Target, a helix-turn-helix domain protein: MFNQYQDLLNVEELCEILGIGKNVAYELLNNGEVKAFKRGRIWKIPKIAVQNYVLISSGLNQRTSYRDSNI

Starting binder, a nanobody (VHH): QVQLVESGGGLVQAGGSLRLSCAASGSYSSGNPMGWYRQAPGKQRELVAVITAGGLAFYADSVEGRSTISSDNAKNTVYLQLSSLKPEDTAVYYCNANVRESRDSLELYPYWGQGTQVTVSS

Computed backbone of the complex, before any changes:
């Protein structure tokens, strides 16, 4: 459920955030590992989806809030 | 392989602050998500904070507003500043890194440190 429009990322931002190439980013989006949606032909990626993806890889499932960090 | 070493834990009075550090070494490359989890006695390990390669940070509700995660990619190190500490923050704090072999690898491999004890006295 996406409730914050300012929390939507594009594919280039996903690549920068996760340190991945575009082919891997599209693969994660297309296979559903990063939960996102398209508006037209453009992927829109909620920040919460990125958080959930990272947390699943650690083996933990927890409710969280987020806050941007520029570090 | 990758080794994660935590430091900065200790005993502190309620209302105090600590800065935890986690340095990654071995076959680690920068640009992977890193974070902090904690486990209090008799409880499950829980998220504290995670920072991604691009600097996007996520925090557990329990530490929102009282913690700041940051990274120094040149040193392969992440920091967790905890402030306004409460006795319920007493736990072993574990560093985690989810590492890819390369930007072109789909798979993430999780690594964990051995933990650092944080004890908050009343």
């Amino acid at each position: 459920m996406f409730n914050q429009y300012q929390d939507l990322l594009n594919v280039e931002e996903l690549c920068e955030i996760l340190g991945i190439g575009k082919n891997v980013a599209y693969e994660l989006l297309n296979n559903g590992e990063v939960k996102a949606f398209k508006r037209g032909r453009i992927w829109k990626i909620p920040k919460i989806a990125v958080q959930n993806y990272v947390l699943i890889s650690s083996g933990l499932n927890q409710r969280t809030s987020y806050r941007d960090s520029n570090i | 392989q990758v080794q994660l070493v935590e430091s900065g834990g200790g005993l502190v009075q309620a209302g105090g602050s600590l800065r935890l550090s986690c340095a990654a070494s071995g076959s680690y490359s920068s640009g992977n998500p890193m974070g902090w989890y904690r486990q209090a006695p008799g409880k499950q390990r829980e998220l504290v904070a995670v920072i991604t390669a691009g600097g996007l940070a996520f925090y557990a509700d329990s530490v929102e507003g009282r913690s700041t995660i940051s990274s120094d990619n040149a040193k392969n190190t992440v920091y967790l500043q905890l402030s306004s500490l409460k006795p319920e923050d007493t736990a072993v704090y574990y560093c985690n890194a989810n590492v890819r072999e390369s930007r072109d690898s789909l798979e993430l491999y999780p690594y964990w440190g051995q933990g650092t004890q944080v004890t908050v006295s009343s």

Residues are numbered sequentially along each chain, not by an antibody scheme. All structures and binding effects described here were predicted by computation, and none was measured.

The site comprised helical target residues, including I17, Y53 and V54, and the loop segments G19 to G21 and S58 to L60. From the binder, CDR1 residue P33 and CDR2 residue V50 rested against target V54, while the CDR2 backbone hydrogen-bonded to target E16 and I17. CDR3 reached target I20, G21, E27, L28 and Y53, and framework residues met target L55, S58 and L60. The starting binder served as the first running best.

## Mutant 1: G31E and R100S

Binder G31, in CDR1, grazed target L18 and G19, while R100, in CDR3, lay against target I20 and hydrogen-bonded to Y53. The G31E and R100S mutant was predicted to bind less tightly than the running best and was dropped. No reliable binding geometry emerged. Serine was probably too short to replace the arginine contacts, although G31E may also have contributed.

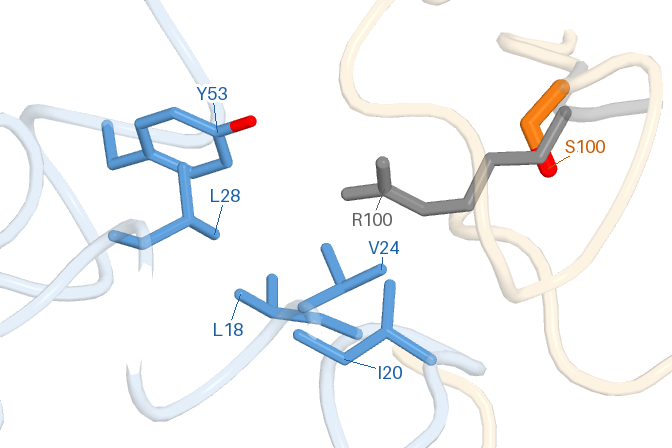
Close-up of R100S, with the old side chain in gray, the new one in orange and target L18, I20, V24, L28 and Y53 in blue. Dashes in these pictures mark polar contacts in a single prediction; the text goes by what most predictions agree on, which may be fewer bonds.

## Mutant 2: N96K and R100M

These CDR3 swaps replaced N96, which brushed target S58, and R100, the partner of target I20 and Y53. As modeled, they impaired binding and were not kept. The mutant could not be placed with confidence. Methionine is long but lacks arginine's hydrogen-bond donors, a plausible cost that could not be separated from the effect of the lysine.

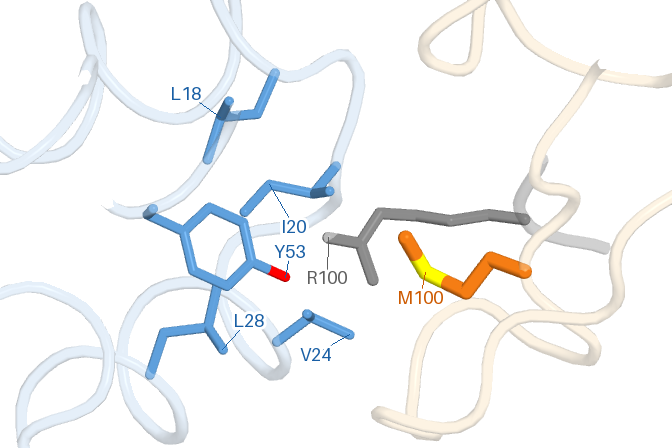
Close-up of R100M with target L18, I20, V24, L28 and Y53.

## Mutant 3: Y59A and S105D

Binder Y59, in CDR2, had no persistent target contact, and S105, in CDR3, only skimmed target V24. With Y59A and S105D, predicted association was strongly disfavored relative to the running best, which was retained. No dependable pose was found, and the old contacts did not explain so large a loss. The tyrosine may have supported the nanobody's own structure, or aspartate may have been poorly tolerated near nonpolar V24.

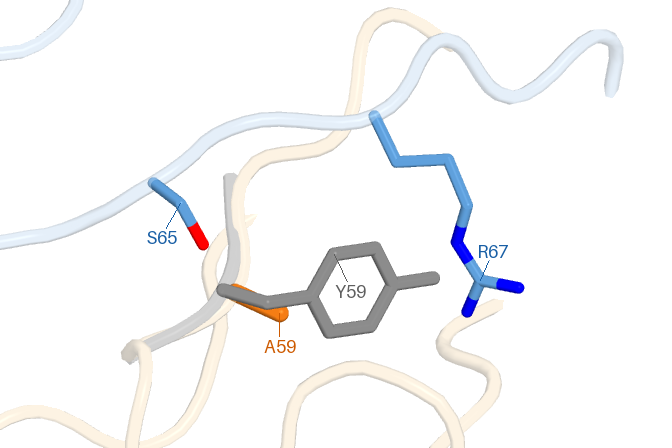
Close-up of Y59A, overlaid on the earlier design's pose, with target S65 and R67.

## Mutant 4: S30R

S30R put a long, positive side chain at a CDR1 position that had no lasting contact with the target. Predicted affinity was roughly maintained, and the starting binder remained the running best. The arginine found no stable partner either, which probably explained the small effect. Elsewhere, binder L56 lost contact with target K47.

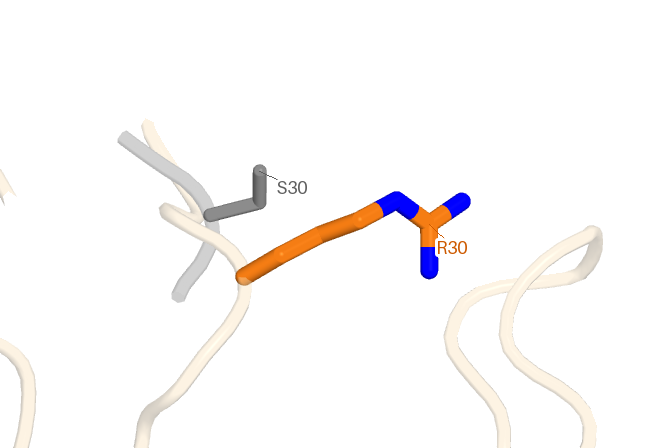
Close-up of S30R, with no target residue near enough to be drawn.

## Mutant 5: N32Y and F58L

Binder N32, in CDR1, made no consistent target contact, whereas F58, in CDR2, lay on target V50 and Q51. With N32Y and F58L, the modeled hold on the target was tighter, and this mutant became the running best.

Y32 did not engage the target, but L58 settled against target Q51, V54 and L55 as the pose shifted. Binder T52 moved from target I17 to V54, and binder Y37 gained a hydrogen bond to the target S58 backbone. Binder L47 left target L55, and binder A53 lost its backbone bond to I17. Branched leucine may have fitted this helical surface better than a flat ring, but neither swap was tested alone.

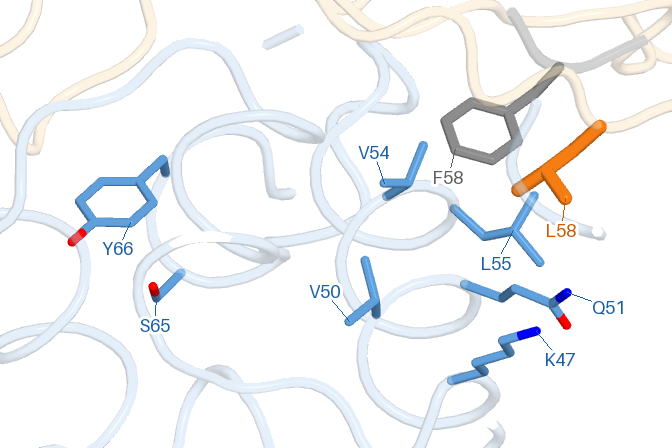
Close-up of F58L with target residues including V50, Q51, V54 and L55.

## Mutant 6: L58R

L58R replaced the binder leucine lying on target Q51, V54 and L55. The mutant was predicted to bind less tightly than the running best, so leucine stayed. In a shifted pose, arginine kept Q51 and L55 but lost V54, while binder L56 reached Q51. A charged side chain probably suited this largely nonpolar patch less well.

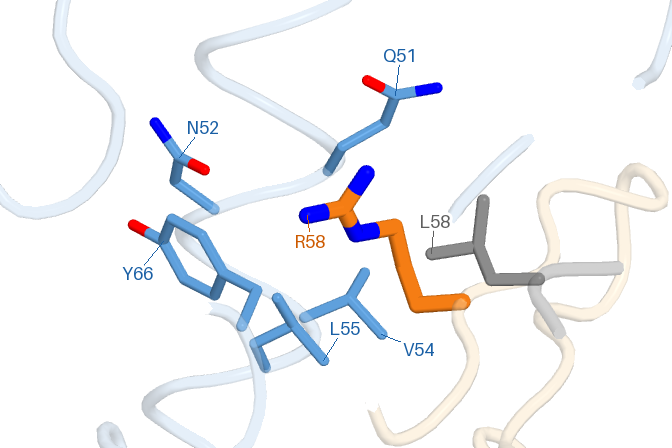
Close-up of L58R with target Q51, N52, V54, L55 and Y66.

## Mutant 7: G54T and L56N

In CDR2, G54 shared a backbone hydrogen bond with target I17, and L56 sat against target F2 and I17. Together, G54T and L56N severely impaired modeled binding and were discarded. The complex had no well-defined arrangement. Threonine may have crowded the close backbone approach, and polar asparagine may have been a poor partner for the hydrophobic side chains.

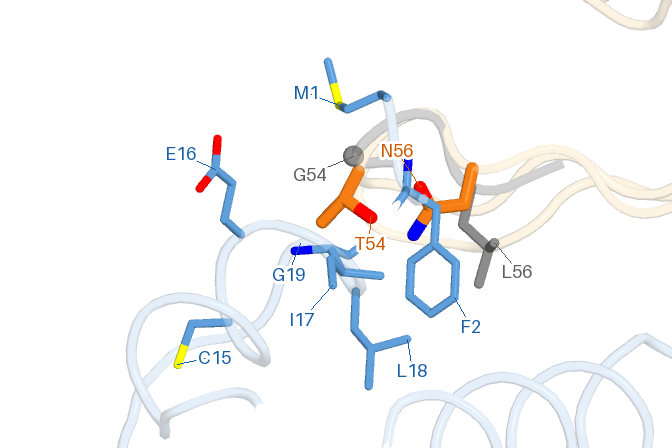
Close-up of G54T and L56N, overlaid on the earlier design's pose, with target residues including F2, E16 and I17.

## Mutant 8: G54D

G54D changed only the binder glycine bonded to the backbone of target I17. Computed association was disfavored relative to the running best, and glycine was retained. No trustworthy pose resulted. This position may need glycine's small size or backbone flexibility, and aspartate could also have been repelled by nearby target E16.

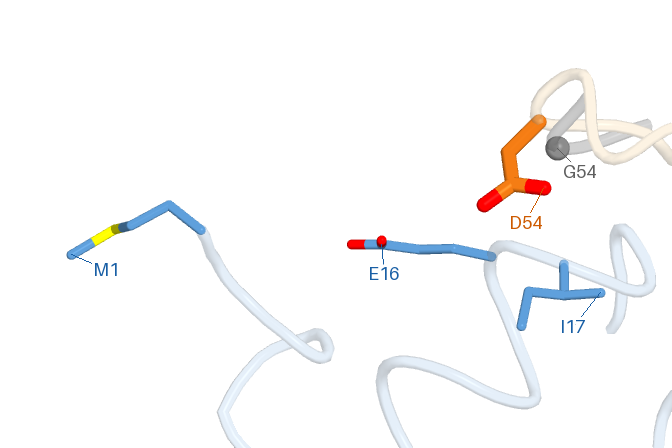
Close-up of G54D with target M1, E16 and I17.

## Mutant 9: N98H

Binder N98, in CDR3, made only glancing contact with target S57 and S58. After N98H, predicted affinity was essentially unchanged, and the swap was not adopted. Histidine lay against both serines and hydrogen-bonded to the S57 backbone, while binder T52 and A53 regained their contacts with target I17. The cost of removing water from polar groups may have offset these additions.

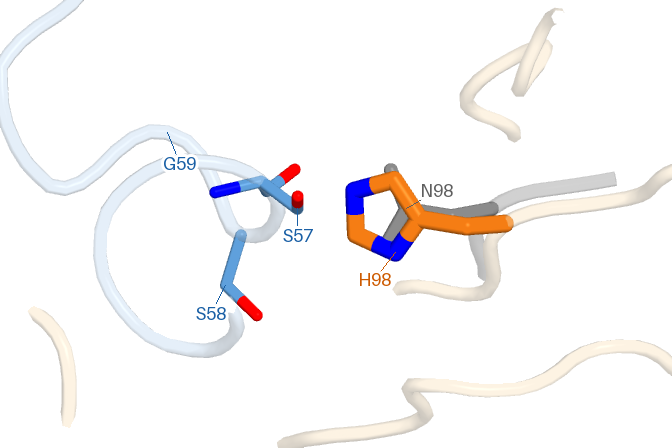
Close-up of N98H with target S57, S58 and G59.

## Mutant 10: R100V

R100V substituted a short, branched side chain for the CDR3 arginine that engaged target I20 and Y53. The computed hold on the target was looser, and arginine was kept. Valine made no sustained target contact. This single swap suggested that the position needed reach and a hydrogen-bonding tip, consistent with the earlier mutants containing R100S and R100M.

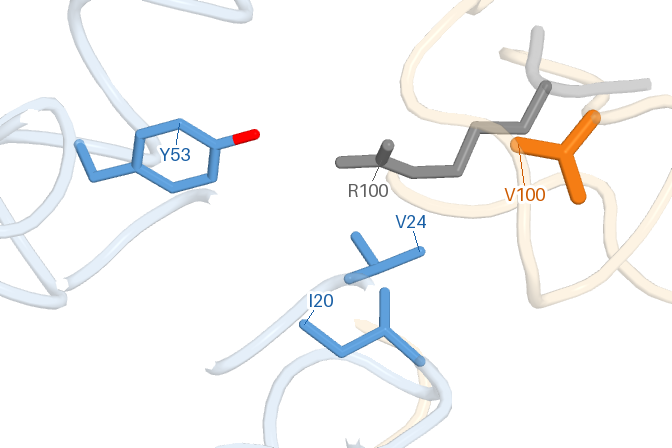
Close-up of R100V with target I20, V24 and Y53.

## Mutant 11: N98Q

N98Q added one methylene group to the binder side chain that scarcely reached target S57 and S58. This mutant was predicted to bind more tightly than the running best and replaced it. Q98 rested against S58, and binder L56 gained contact with target Q51. The longer, flexible amide may have fitted more comfortably than histidine's rigid ring, although the contacts alone did not explain the difference.

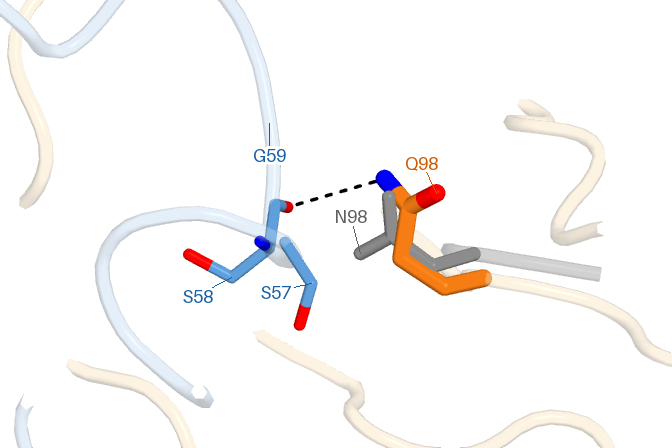
Close-up of N98Q with target S57, S58 and G59.

## Mutant 12: P33G and L58Y

Binder P33 and L58 both touched target V54, with L58 also covering Q51 and L55. Modeled together, P33G and L58Y weakened binding and were set aside. The pose shifted, G33 made no stable contact, and binder L56 left Q51. Y58 lay against Q51 alone and hydrogen-bonded to its backbone. Lost nonpolar packing probably outweighed that bond, but either swap could have been responsible.

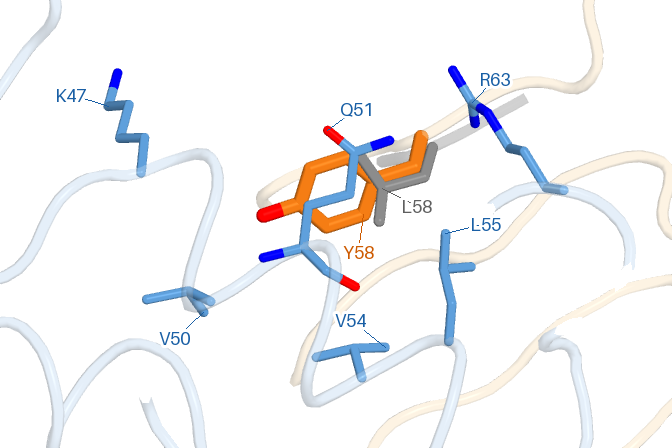
Close-up of L58Y with target residues including V50, Q51, V54 and L55.

## Mutant 13: Q98N and L108E

In CDR3, Q98 contacted target S58, and L108 lightly touched target Y53 and S57. With Q98N and L108E, predicted association was on par with the running best, which stayed in place. N98 lost its steady contact, and E108 only grazed Y53. Binder R100 gave up its bond to Y53 but met target V24, while binder D104 reached target G21 and bonded to the K22 backbone. These gains may have compensated for undoing N98Q.

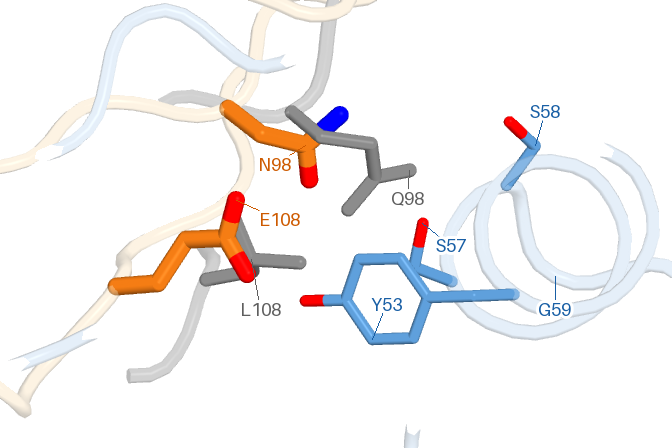
Close-up of Q98N and L108E with target Y53, S57, S58 and G59.

## Mutant 14: L58D

L58D placed a short, acidic side chain where binder leucine covered target Q51, V54 and L55. Predicted affinity fell sharply, and the swap was rejected. No pose could be assigned with confidence. Burying a carboxylate against valine and leucine was probably costly, in line with the smaller loss seen for arginine.

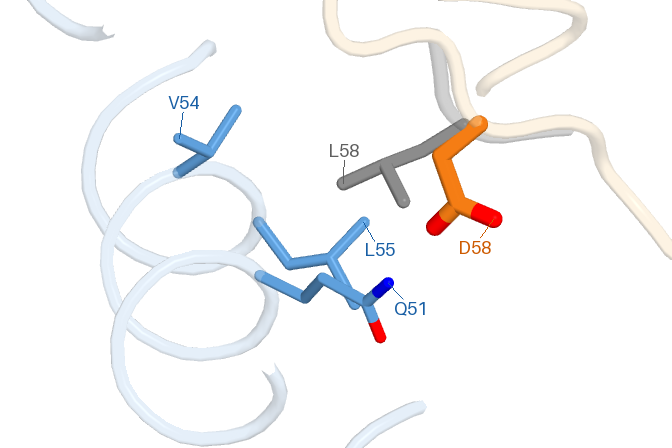
Close-up of L58D, overlaid on the earlier design's pose, with target Q51, V54 and L55.

## Mutant 15: L58H and R100S

These swaps altered both binder L58, on target Q51, V54 and L55, and binder R100, on target I20 and Y53. The modeled hold was far looser, and the running best was unchanged. The binding geometry was unresolved. A polar ring at 58 and a short side chain at 100 probably weakened separate parts of the interface, in unknown proportions.

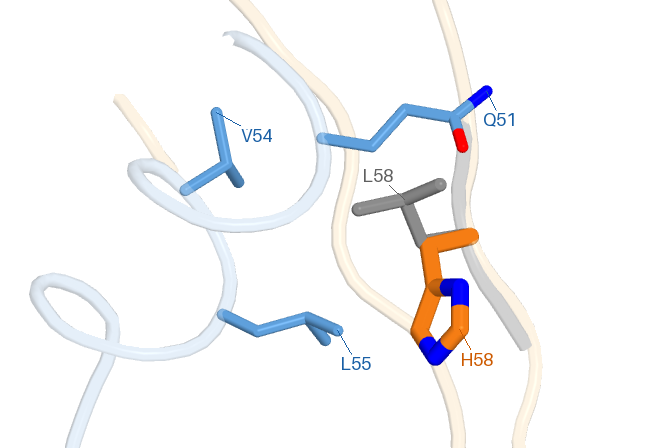
Close-up of L58H, overlaid on the earlier design's pose, with target Q51, V54 and L55.

## Mutant 16: S30R and P33I

In CDR1 of the running best, S30 brushed target G19 and P33 rested on target V54. The S30R and P33I mutant was predicted to bind far more tightly and became the running best.

I33 covered target S57 as well as V54, whereas R30 only skimmed target L18 and G19. Binder G31 gained a backbone hydrogen bond with G19, and framework Y37 and W112 closed on target G59. Binder Y37 lost its bond to the target S58 backbone, and binder V50 and L56 left target V54 and Q51, respectively.

Because S30R alone had been neutral, P33I was the likelier cause, though that test used an earlier design. Isoleucine may have added hydrophobic coverage while freeing the loop from proline's constraint.

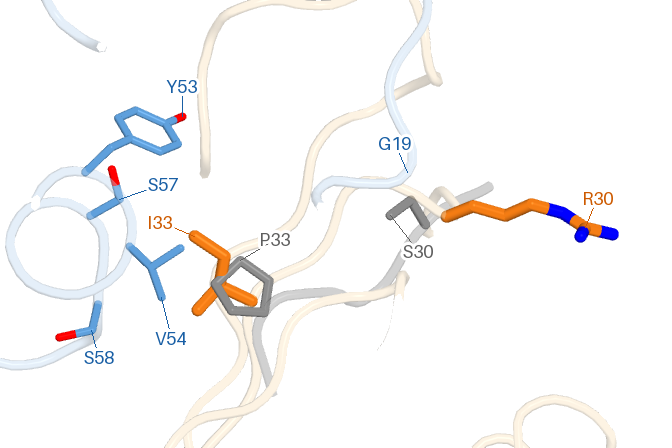
Close-up of P33I and S30R with target G19, Y53, V54, S57 and S58.

## Mutant 17: A53L

A53L enlarged a CDR2 residue in marginal contact with target I17, L18 and G19. It left modeled binding about the same and was not carried forward. L53 lay against G19, and binder Y32 met target G19 and I20, but the backbone bond from binder G31 to G19 disappeared. The added packing and the lost bond may have roughly cancelled.

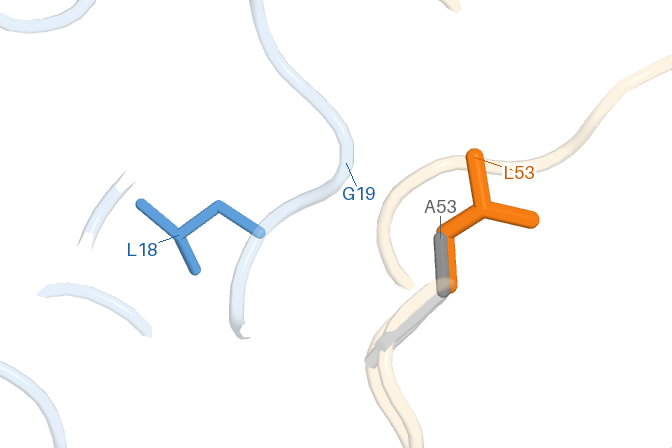
Close-up of A53L with target L18 and G19.

## The best design and the target's preferences

Mutant 16 was the best design overall. It carried S30R, N32Y, P33I, F58L and N98Q, had a confidently modeled interface, and was predicted to bind far more tightly than the starting binder.

Final sequence: QVQLVESGGGLVQAGGSLRLSCAASGSYSRGYIMGWYRQAPGKQRELVAVITAGGLALYADSVEGRSTISSDNAKNTVYLQLSSLKPEDTAVYYCNAQVRESRDSLELYPYWGQGTQVTVSS

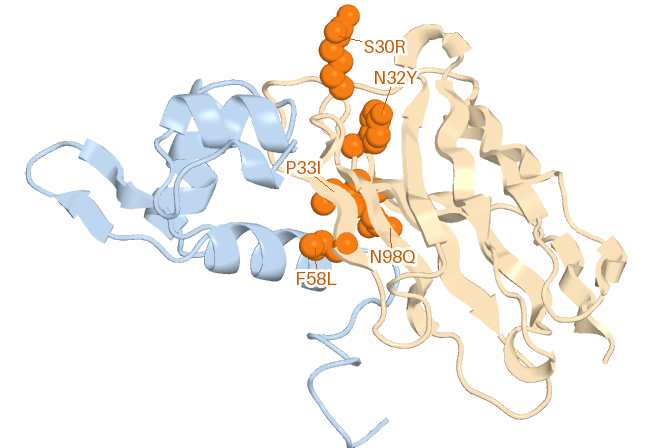
The whole final complex, with the target in pale blue, the binder in pale orange and side chains that differ from the start as orange spheres.

The predictions favored branched, nonpolar side chains on the helix around target V54, namely isoleucine at binder position 33 and leucine at 58, although each arrived with a second swap. They also favored glutamine at 98 beside target S58, arginine at 100 spanning target I20 and Y53, and glycine at 54 against the target I17 backbone.

Other binder residues completed the modeled interface without being tested singly. T52 bonded to the target I17 backbone, L56 covered target F2 and I17, and G31 and R103 bonded to the target backbone from G19 to G21. L106 lay on target E27 and L28, while Y37 and W112 met the loop around target G59.

The predictions argued against charge at binder position 58, a short side chain at 100 and aspartate at 54. Paired swaps cast less certain doubt on glycine at 33, threonine at 54, asparagine at 56 and polar rings at 58. Added contacts did not always improve predicted binding, which was strongest when aliphatic side chains covered the target helix and the hydrogen bonds around it were preserved.